# Variants of a minibinder against the methyltransferase N6AMT1

The starting design was a helical minibinder of 75 residues that lay against its target, the methyltransferase N6AMT1 from Neoptera, mainly through its third helix. Every structure and binding outcome described here was predicted by computation, not measured.

Target sequence: MLNHIKKEYWDYVYEPAEDTFLLLDALEKDLDYIISKKPATILEIGSGSGTIITALSTLLKSSYHLAIDINKYACSVTMQNSHYNKVIVDVINTDLTSCLKLNCIDVIIFNPPYVVTPNDEIYKEDPLTKSWAGGVNGRVIIDKFLHVFDRVLSSKGFGYLLVIKENQPHEIITKLKEKNYKCEIYMIRKIRCEELYIIKFIKNF

Starting design: MREFTEREFDDLFDYHAGRIRAAKNLDANERRFEQAIAAAEAAEMFLRQYVIMSYMLIKVYLDRQEELEEMEARS

A model of the two together, with the target as the first chain:
């Protein structure tokens, strides 16, 4: 079954890139903190090729790893990637956290579609466009996340959100602090014309 | 974990990619791929390096699988 999944599915999925690598570097740098919190459940939203959640699963084998993506090809590739890396990752094809129970996730990881576009780019049926099109200020999907993430985080929950300068990271931090999260810009990386930020946020610090 | 040098990374990749590309049948392709992933994990390189290695090895495996399936269909 998984050993016959076709190479062409990968053509419809966002490939690992510099944003993926920054998020991996942040998670690796913060690994001792993550381990110390003994997370039962770890969620990646927008898993894409599944490289982040799969890699984290190899390091945190006692945690339950869950991946969510609106792109069905990304869900399939994430399953393939987990299989090829000999780890178990459960995958759900849904929008953001729509199917999740309250207070059930200990760690949330999100590399959102953050690219500034006209809003109509978000609604195109092309799965690849959906992986990067963020609408006005690149904030449409990020702001949806900011409205819903708190409901699913456990009392010890925390997370990592990737954004760019155009998304106004300090405004996002202000919104998180208004929800009583401890938050900081954990890591910054400038790559050509883009400035990438990892925001770490902690519930009940 | 430690950062692999470019030479260390390329040597590990080239060795295993070469073995996968030379697989004569689907069973050999799968065994050589599994050996490659196990070796990459055991090397304890930085996470981003492991992700890149794994991604590249999967592509090599899938390319060879397609070639072998086409050869089998012709026989």
């Amino acid at each position: 079954m998984l050993n016959h999944i076709k190479k062409e599915y990968w053509d419809y999925v966002y490939e690992p890139a510099e944003d993926t690598f920054l998020l991996l570097d942040a998670l690796e740098k913060d690994l001792d903190y993550i381990i110390s919190k003994k997370p039962a459940t770890i969620l990646e939203i927008g898993s894409g090729s599944g490289t982040i959640i799969t890699a984290l699963s190899t390091l945190l084998k006692s945690s339950y790893h869950l991946a969510i993506d609106i792109n069905k090809y990304a869900c399939s590739v994430t399953m393939q990637n987990s299989h090829y890396n000999k780890v178990i990752v459960d995958v759900i094809n849904t929008d953001l956290t729509s199917c999740l129970k309250l207070n059930c996730i200990d760690v949330i990881i999100f590399n959102p579609p953050y690219v500034v576009t006209p809003n109509d780019e978000i609604y195109k049926e092309d799965p690849l466009t959906k992986s990067w099109a963020g609408g006005v200020n690149g904030r449409v999907i990020i702001d949806k996340f900011l409205h819903v993430f708190d409901r699913v985080l456990s009392s010890k929950g925390f997370g990592y959100l990737l954004v760019i300068k155009e998304n106004q990271p300090h405004e996002i931090i202000t919104k998180l602090k208004e929800k009583n999260y401890k938050c900081e810009i954990y890591m910054i990386r400038k790559i050509r014309c883009e400035e990438l930020y990892i925001i770490k946020f902690i519930k009940n610090f | 974990m430690r950062e692999f040098t470019e030479r260390e990374f390329d040597d590990l990749f080239d060795y295993h990619a070469g073995r996968i590309r030379a697989a004569k049948n689907l069973d050999a392709n799968e065994r050589r791929f599994e050996q490659a992933i196990a070796a990459a994990e055991a090397a304890e390189m930085f996470l981003r390096q492991y992700v890149i290695m794994s991604y590249m090895l999967i592509k090599v495996y899938l390319d060879r699988q397609e070639e072998l399936e086409e050869m089998e269909a012709r026989s």

Near the beginning of helix 3, binder L47 rested against target L24, A55 and L59, and binder R48 formed a salt bridge with target D25. Further along, binder Y55, I58, K59 and L62 gathered around target W10. Helix 2 reached target K61, Y84 and K86.

Each trial made one or two replacements in the parent, meaning the best design up to that point. Replaced positions always refer to the binder.

1. M to R at position 1 replaced a loop residue that lay against target L59. The calculation strongly disfavored the variant, and the starting design remained the parent. The binder could not be placed reliably on the target, so no contacts were available to explain the result.

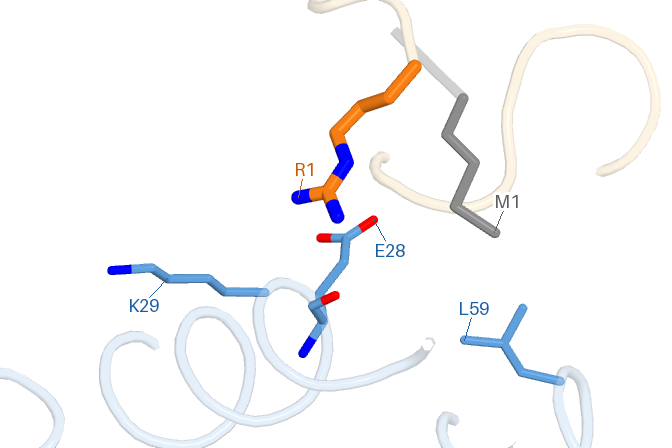
M to R at position 1, overlaid on the parent's pose near target E28, K29 and L59, with the old side chain gray, the new one orange and target residues blue. Each close-up shows one of several predicted models, with close polar atoms joined by dashes; the text follows the consensus of the predictions, so the two can differ.

2. V to G at position 51 was combined with I to Q at position 52, both in helix 3. The valine had touched target L24 and T51, and the isoleucine target F21. Computed binding went up sharply, and this variant became the parent. Binder G51 only grazed target T51 and A55, while Q52 stayed against target F21. Binder R48 gained packing with target L24 and D25, and Y55 with target S49, although S54 lost its hydrogen bond to target N85. Less bulk at position 51 may have let the helix settle more closely, but neither replacement was tested alone.

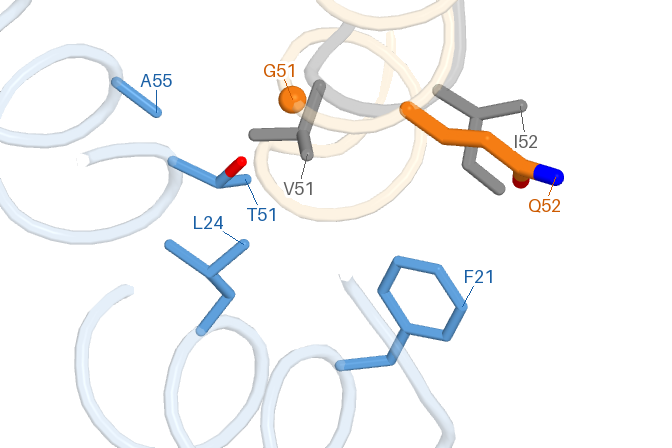
V to G at position 51 and I to Q at position 52, with target F21, L24, T51 and A55.

3. I to L at position 58 reshaped a helix 3 side chain that contacted target W10, N81 and Y84. The variant was expected to be a weaker binder and was dropped. Leucine still met target N81 and Y84 but no longer reached W10. Since the two side chains are isomers, the placement of the branch probably mattered.

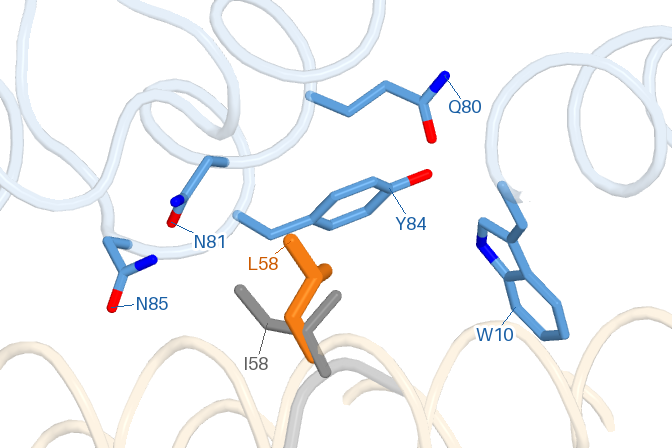
I to L at position 58, with target W10, N81 and Y84.

4. Y to M at position 55 exchanged a helix 3 ring that sat among target W10, E15, P16 and S49. Computed binding went down, and the parent was kept. Of those partners, methionine retained only W10, suggesting that a slender, flexible chain covered this surface less well than a flat ring.

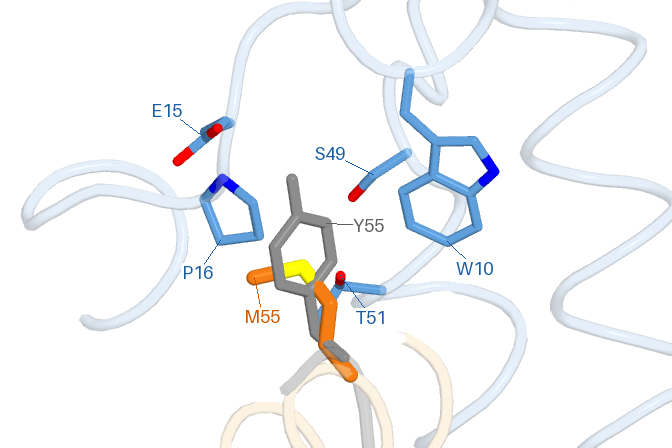
Y to M at position 55, with target W10, E15, P16 and S49.

5. M to R at position 1 was tried again, now in a parent whose methionine touched target E28 as well as L59. The calculation favored the replacement, and it was carried forward. Arginine stayed against target L59 and formed a salt bridge with E28, a plausible use of its long stem and charged tip. The contrast with trial 1 suggested that the benefit depended on the changes made in trial 2.

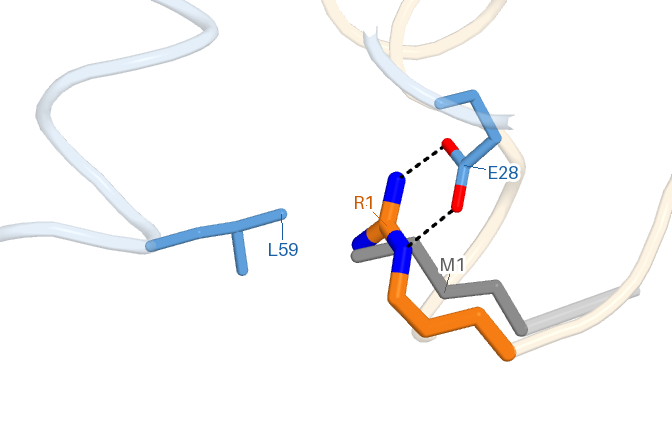
M to R at position 1, with target E28 and L59.

6. E to V at position 69, late in helix 3, altered a residue that only brushed the target's M1. Computed binding was essentially unchanged, and the parent stayed. Valine made no lasting contact with the target, so this position was probably too peripheral to matter much.

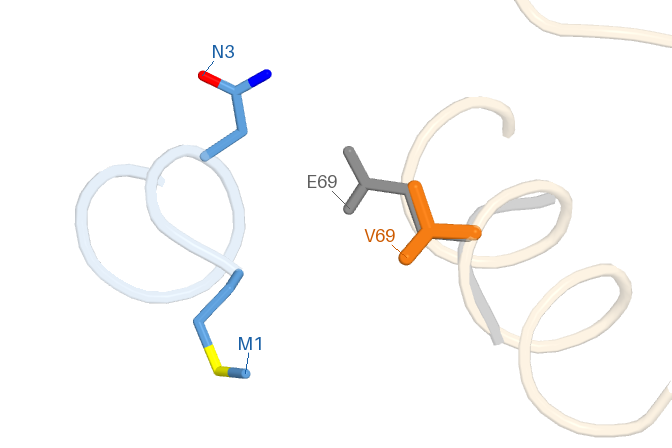
E to V at position 69, with target M1 and N3.

7. E to N at position 41 was paired with L to S at position 47. The glutamate, in helix 2, had formed a salt bridge with target K61. The leucine had packed against target E28, A55, L56 and L59, with a backbone hydrogen bond to E28. The pair was disfavored by the calculation and set aside. Binder N41 found no steady partner, and S47 kept the backbone bond and added a hydrogen bond to target E28 but gave up the packing. Uncovering that hydrophobic patch was a likely cost, though the effects of the two replacements could not be separated.

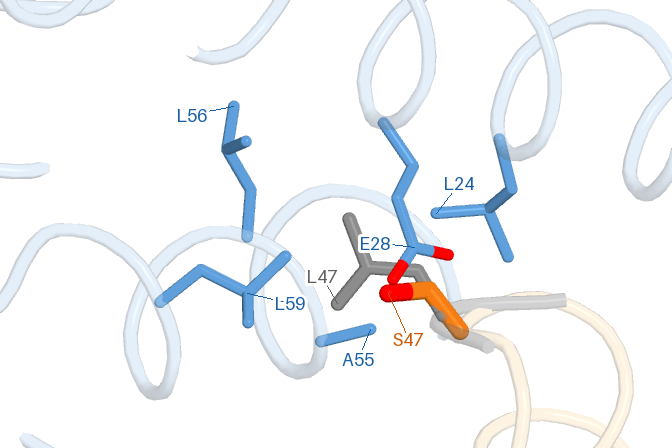
L to S at position 47, with target E28, A55, L56 and L59.

8. Y to H at position 55 put a different ring where tyrosine met target W10, E15, P16 and S49. The variant was expected to bind about as well as the parent, which was retained. Histidine lay against target W10 and P16 and hydrogen-bonded to E15. Binder K59 gained a salt bridge with target E15, while I58 and L62 lost touch with target W10. Set beside methionine, this suggested that an aromatic ring was the useful feature here.

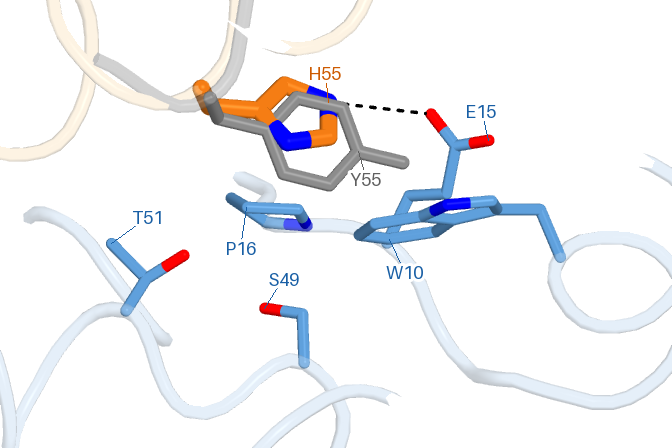
Y to H at position 55, with target W10, E15, P16 and S49.

9. E to Q at position 41 neutralized the side chain that paired with target K61. Computed binding went up, making this the new parent. In place of the salt bridge, glutamine hydrogen-bonded to the backbone of target N85, and binder L47 additionally reached target L27. An amide can donate a hydrogen bond where a carboxylate cannot, which may explain the gain. The shorter asparagine of trial 7 had made no such bond.

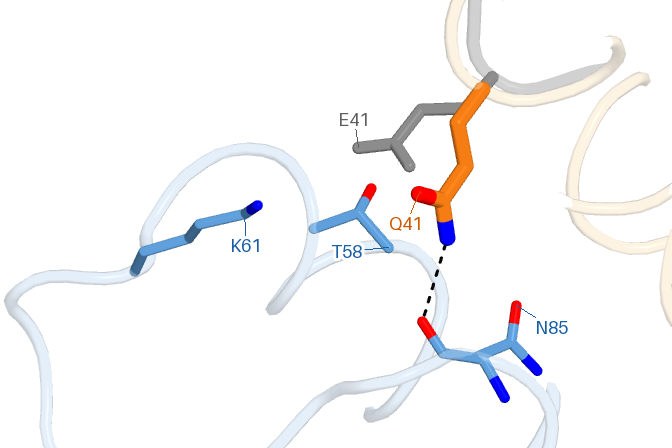
E to Q at position 41, with target T58, K61 and N85.

10. R to P at position 1 came together with L to I at position 47. The arginine had engaged target E28 and L59, and the leucine target L24, L27, E28, A55, L56 and L59. A weaker binder was expected, so neither replacement was kept. Proline lost the salt bridge and scarcely reached target E28, while isoleucine no longer touched target L27 or L56. Either loss could have accounted for the decline.

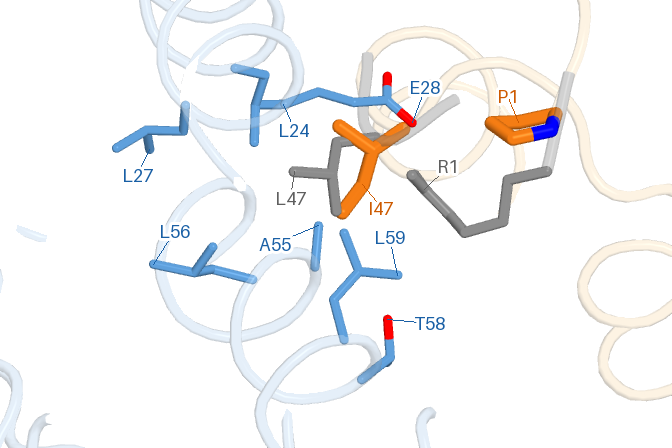
R to P at position 1 and L to I at position 47, with target L24, L27, E28, A55, L56 and L59.

11. I to R at position 37 accompanied R to P at position 48. The isoleucine, in helix 2, had lightly touched target Y84 and N85, and the original arginine had lain on target F21 and paired with D25. Computed binding went down steeply, and the parent stood. The prediction gave no trustworthy arrangement of the complex. Proline may have disturbed helix 3 and could not supply the salt bridge, but the new charge at position 37 may also have contributed.

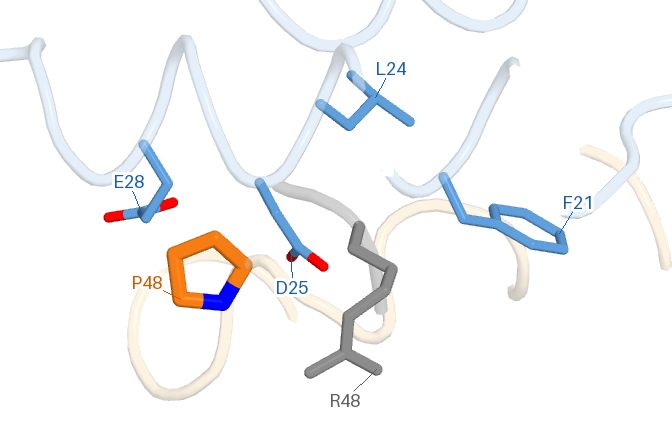
R to P at position 48, overlaid on the parent's pose near target F21, L24, D25 and E28.

12. I to V at position 58 shortened the side chain facing target W10, N81 and Y84. The calculation showed no clear preference, and isoleucine stayed. Valine kept target W10 and Y84 but lost N81, and binder S54 regained its hydrogen bond to target N85. Valine shares isoleucine's branch at the beta carbon, which may be why it was tolerated where leucine was not.

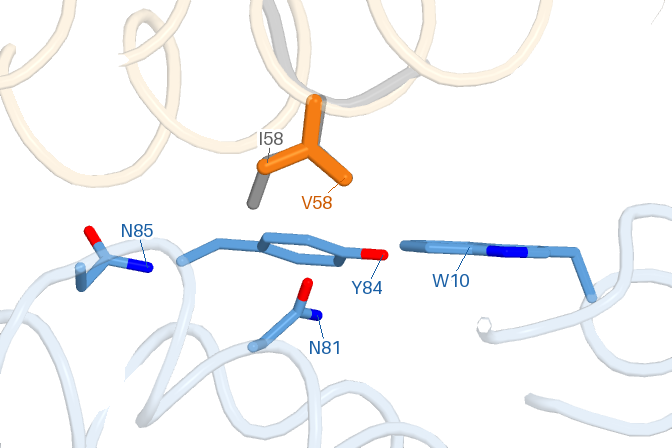
I to V at position 58, with target W10, N81 and Y84.

13. R to Y at position 48 replaced the residue that covered target F21 and formed a salt bridge with D25. This variant was disfavored by the calculation and went no further. Tyrosine touched both target residues but could not form the ion pair, and binder L47 lost contact with target L27 and L56. Packing alone apparently did not make up for the positive charge.

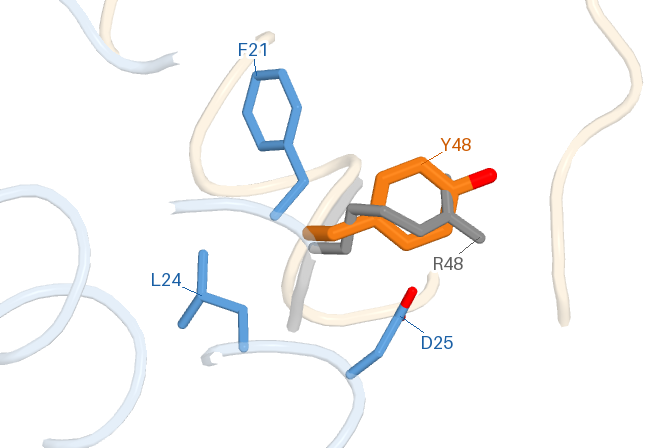
R to Y at position 48, with target F21, L24 and D25.

14. F to Y at position 46 was joined by L to E at position 62. The phenylalanine, in the loop before helix 3, had rested on target E28, and the leucine on target K7 and W10. Computed binding stayed about level, leaving the parent in place. Binder Y46 still met target E28, and E62 hydrogen-bonded to target W10 and Y84. These bonds, with new packing by binder E30 and F33 on target L2, may have offset lost contacts such as that of binder I58 with target W10.

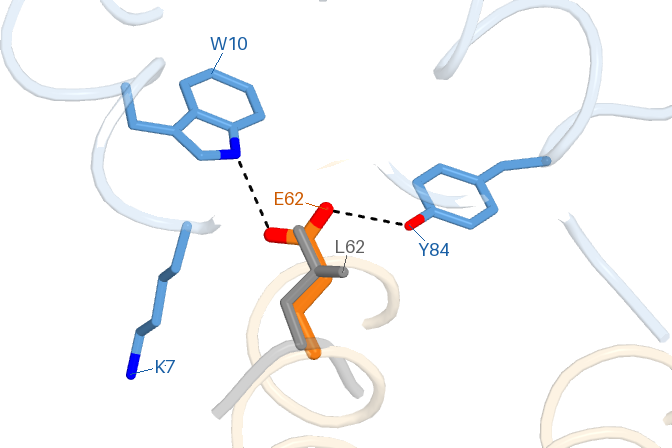
L to E at position 62, with target K7, W10 and Y84.

15. G to H at position 51 added a side chain where glycine had only skimmed target L24, T51 and A55. The variant was expected to be a much weaker binder and was discarded. Histidine packed against target T54 and A55, but binder R1 lost touch with target L59, E34 lost its salt bridge with target K86, and Q41 lost its hydrogen bond to target N85. Despite some new contacts elsewhere, the bulky ring probably shifted the binder out of its close fit.

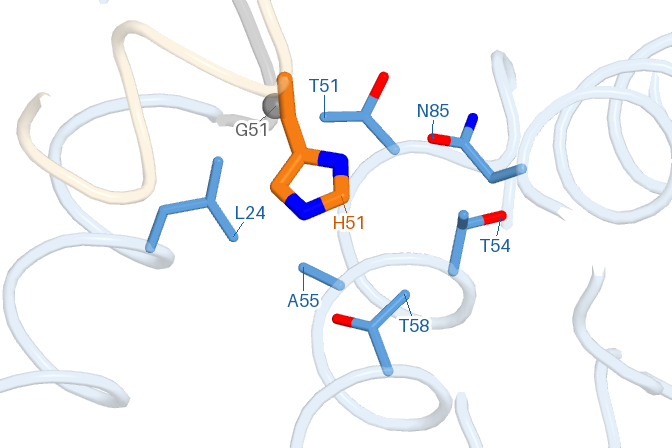
G to H at position 51, with target L24, T51, T54 and A55.

The best design overall came from trial 9 and was expected to be a much stronger binder than the starting design. It carried M to R at position 1, E to Q at position 41, V to G at position 51 and I to Q at position 52, and its interface was predicted with confidence.

Final design: RREFTEREFDDLFDYHAGRIRAAKNLDANERRFEQAIAAAQAAEMFLRQYGQMSYMLIKVYLDRQEELEEMEARS

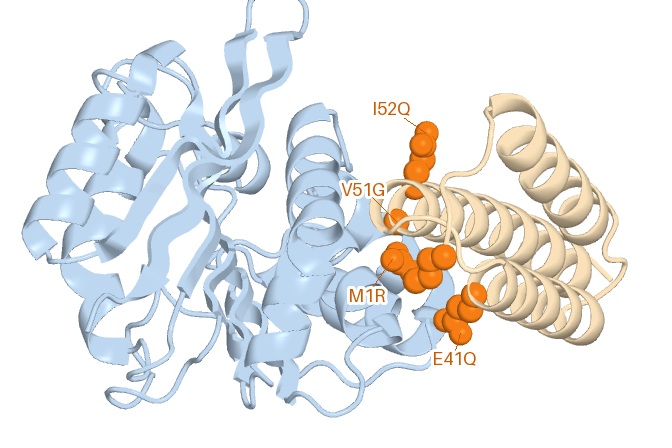
The whole final complex, with the target pale blue, the binder pale orange and side chains that differ from the starting design as orange spheres.

Against this target, the predictions favored a closely seated helix 3, with binder positions 47, 48, 55 and 58 carrying much of the interface. They preferred leucine at 47 for the hydrophobic patch around target A55, L56 and L59, and arginine at 48 for target D25. Beside target W10, they favored an aromatic ring at 55 (Y or H) and a beta-branched side chain at 58 (I or V). Glycine at 51, introduced together with glutamine at 52, appeared to leave room for this fit. With that pair in place, arginine at 1 facing target E28 and glutamine at 41 facing the backbone of target N85 each raised computed binding. Positions 46, 62 and 69 tolerated the replacements tried.

The predictions argued against bulk at 51, tyrosine at 48, methionine at 55 and leucine at 58. Serine or isoleucine at 47, proline at 1 or 48, arginine at 37 and asparagine at 41 appeared only in disfavored pairs, so their individual costs remained uncertain.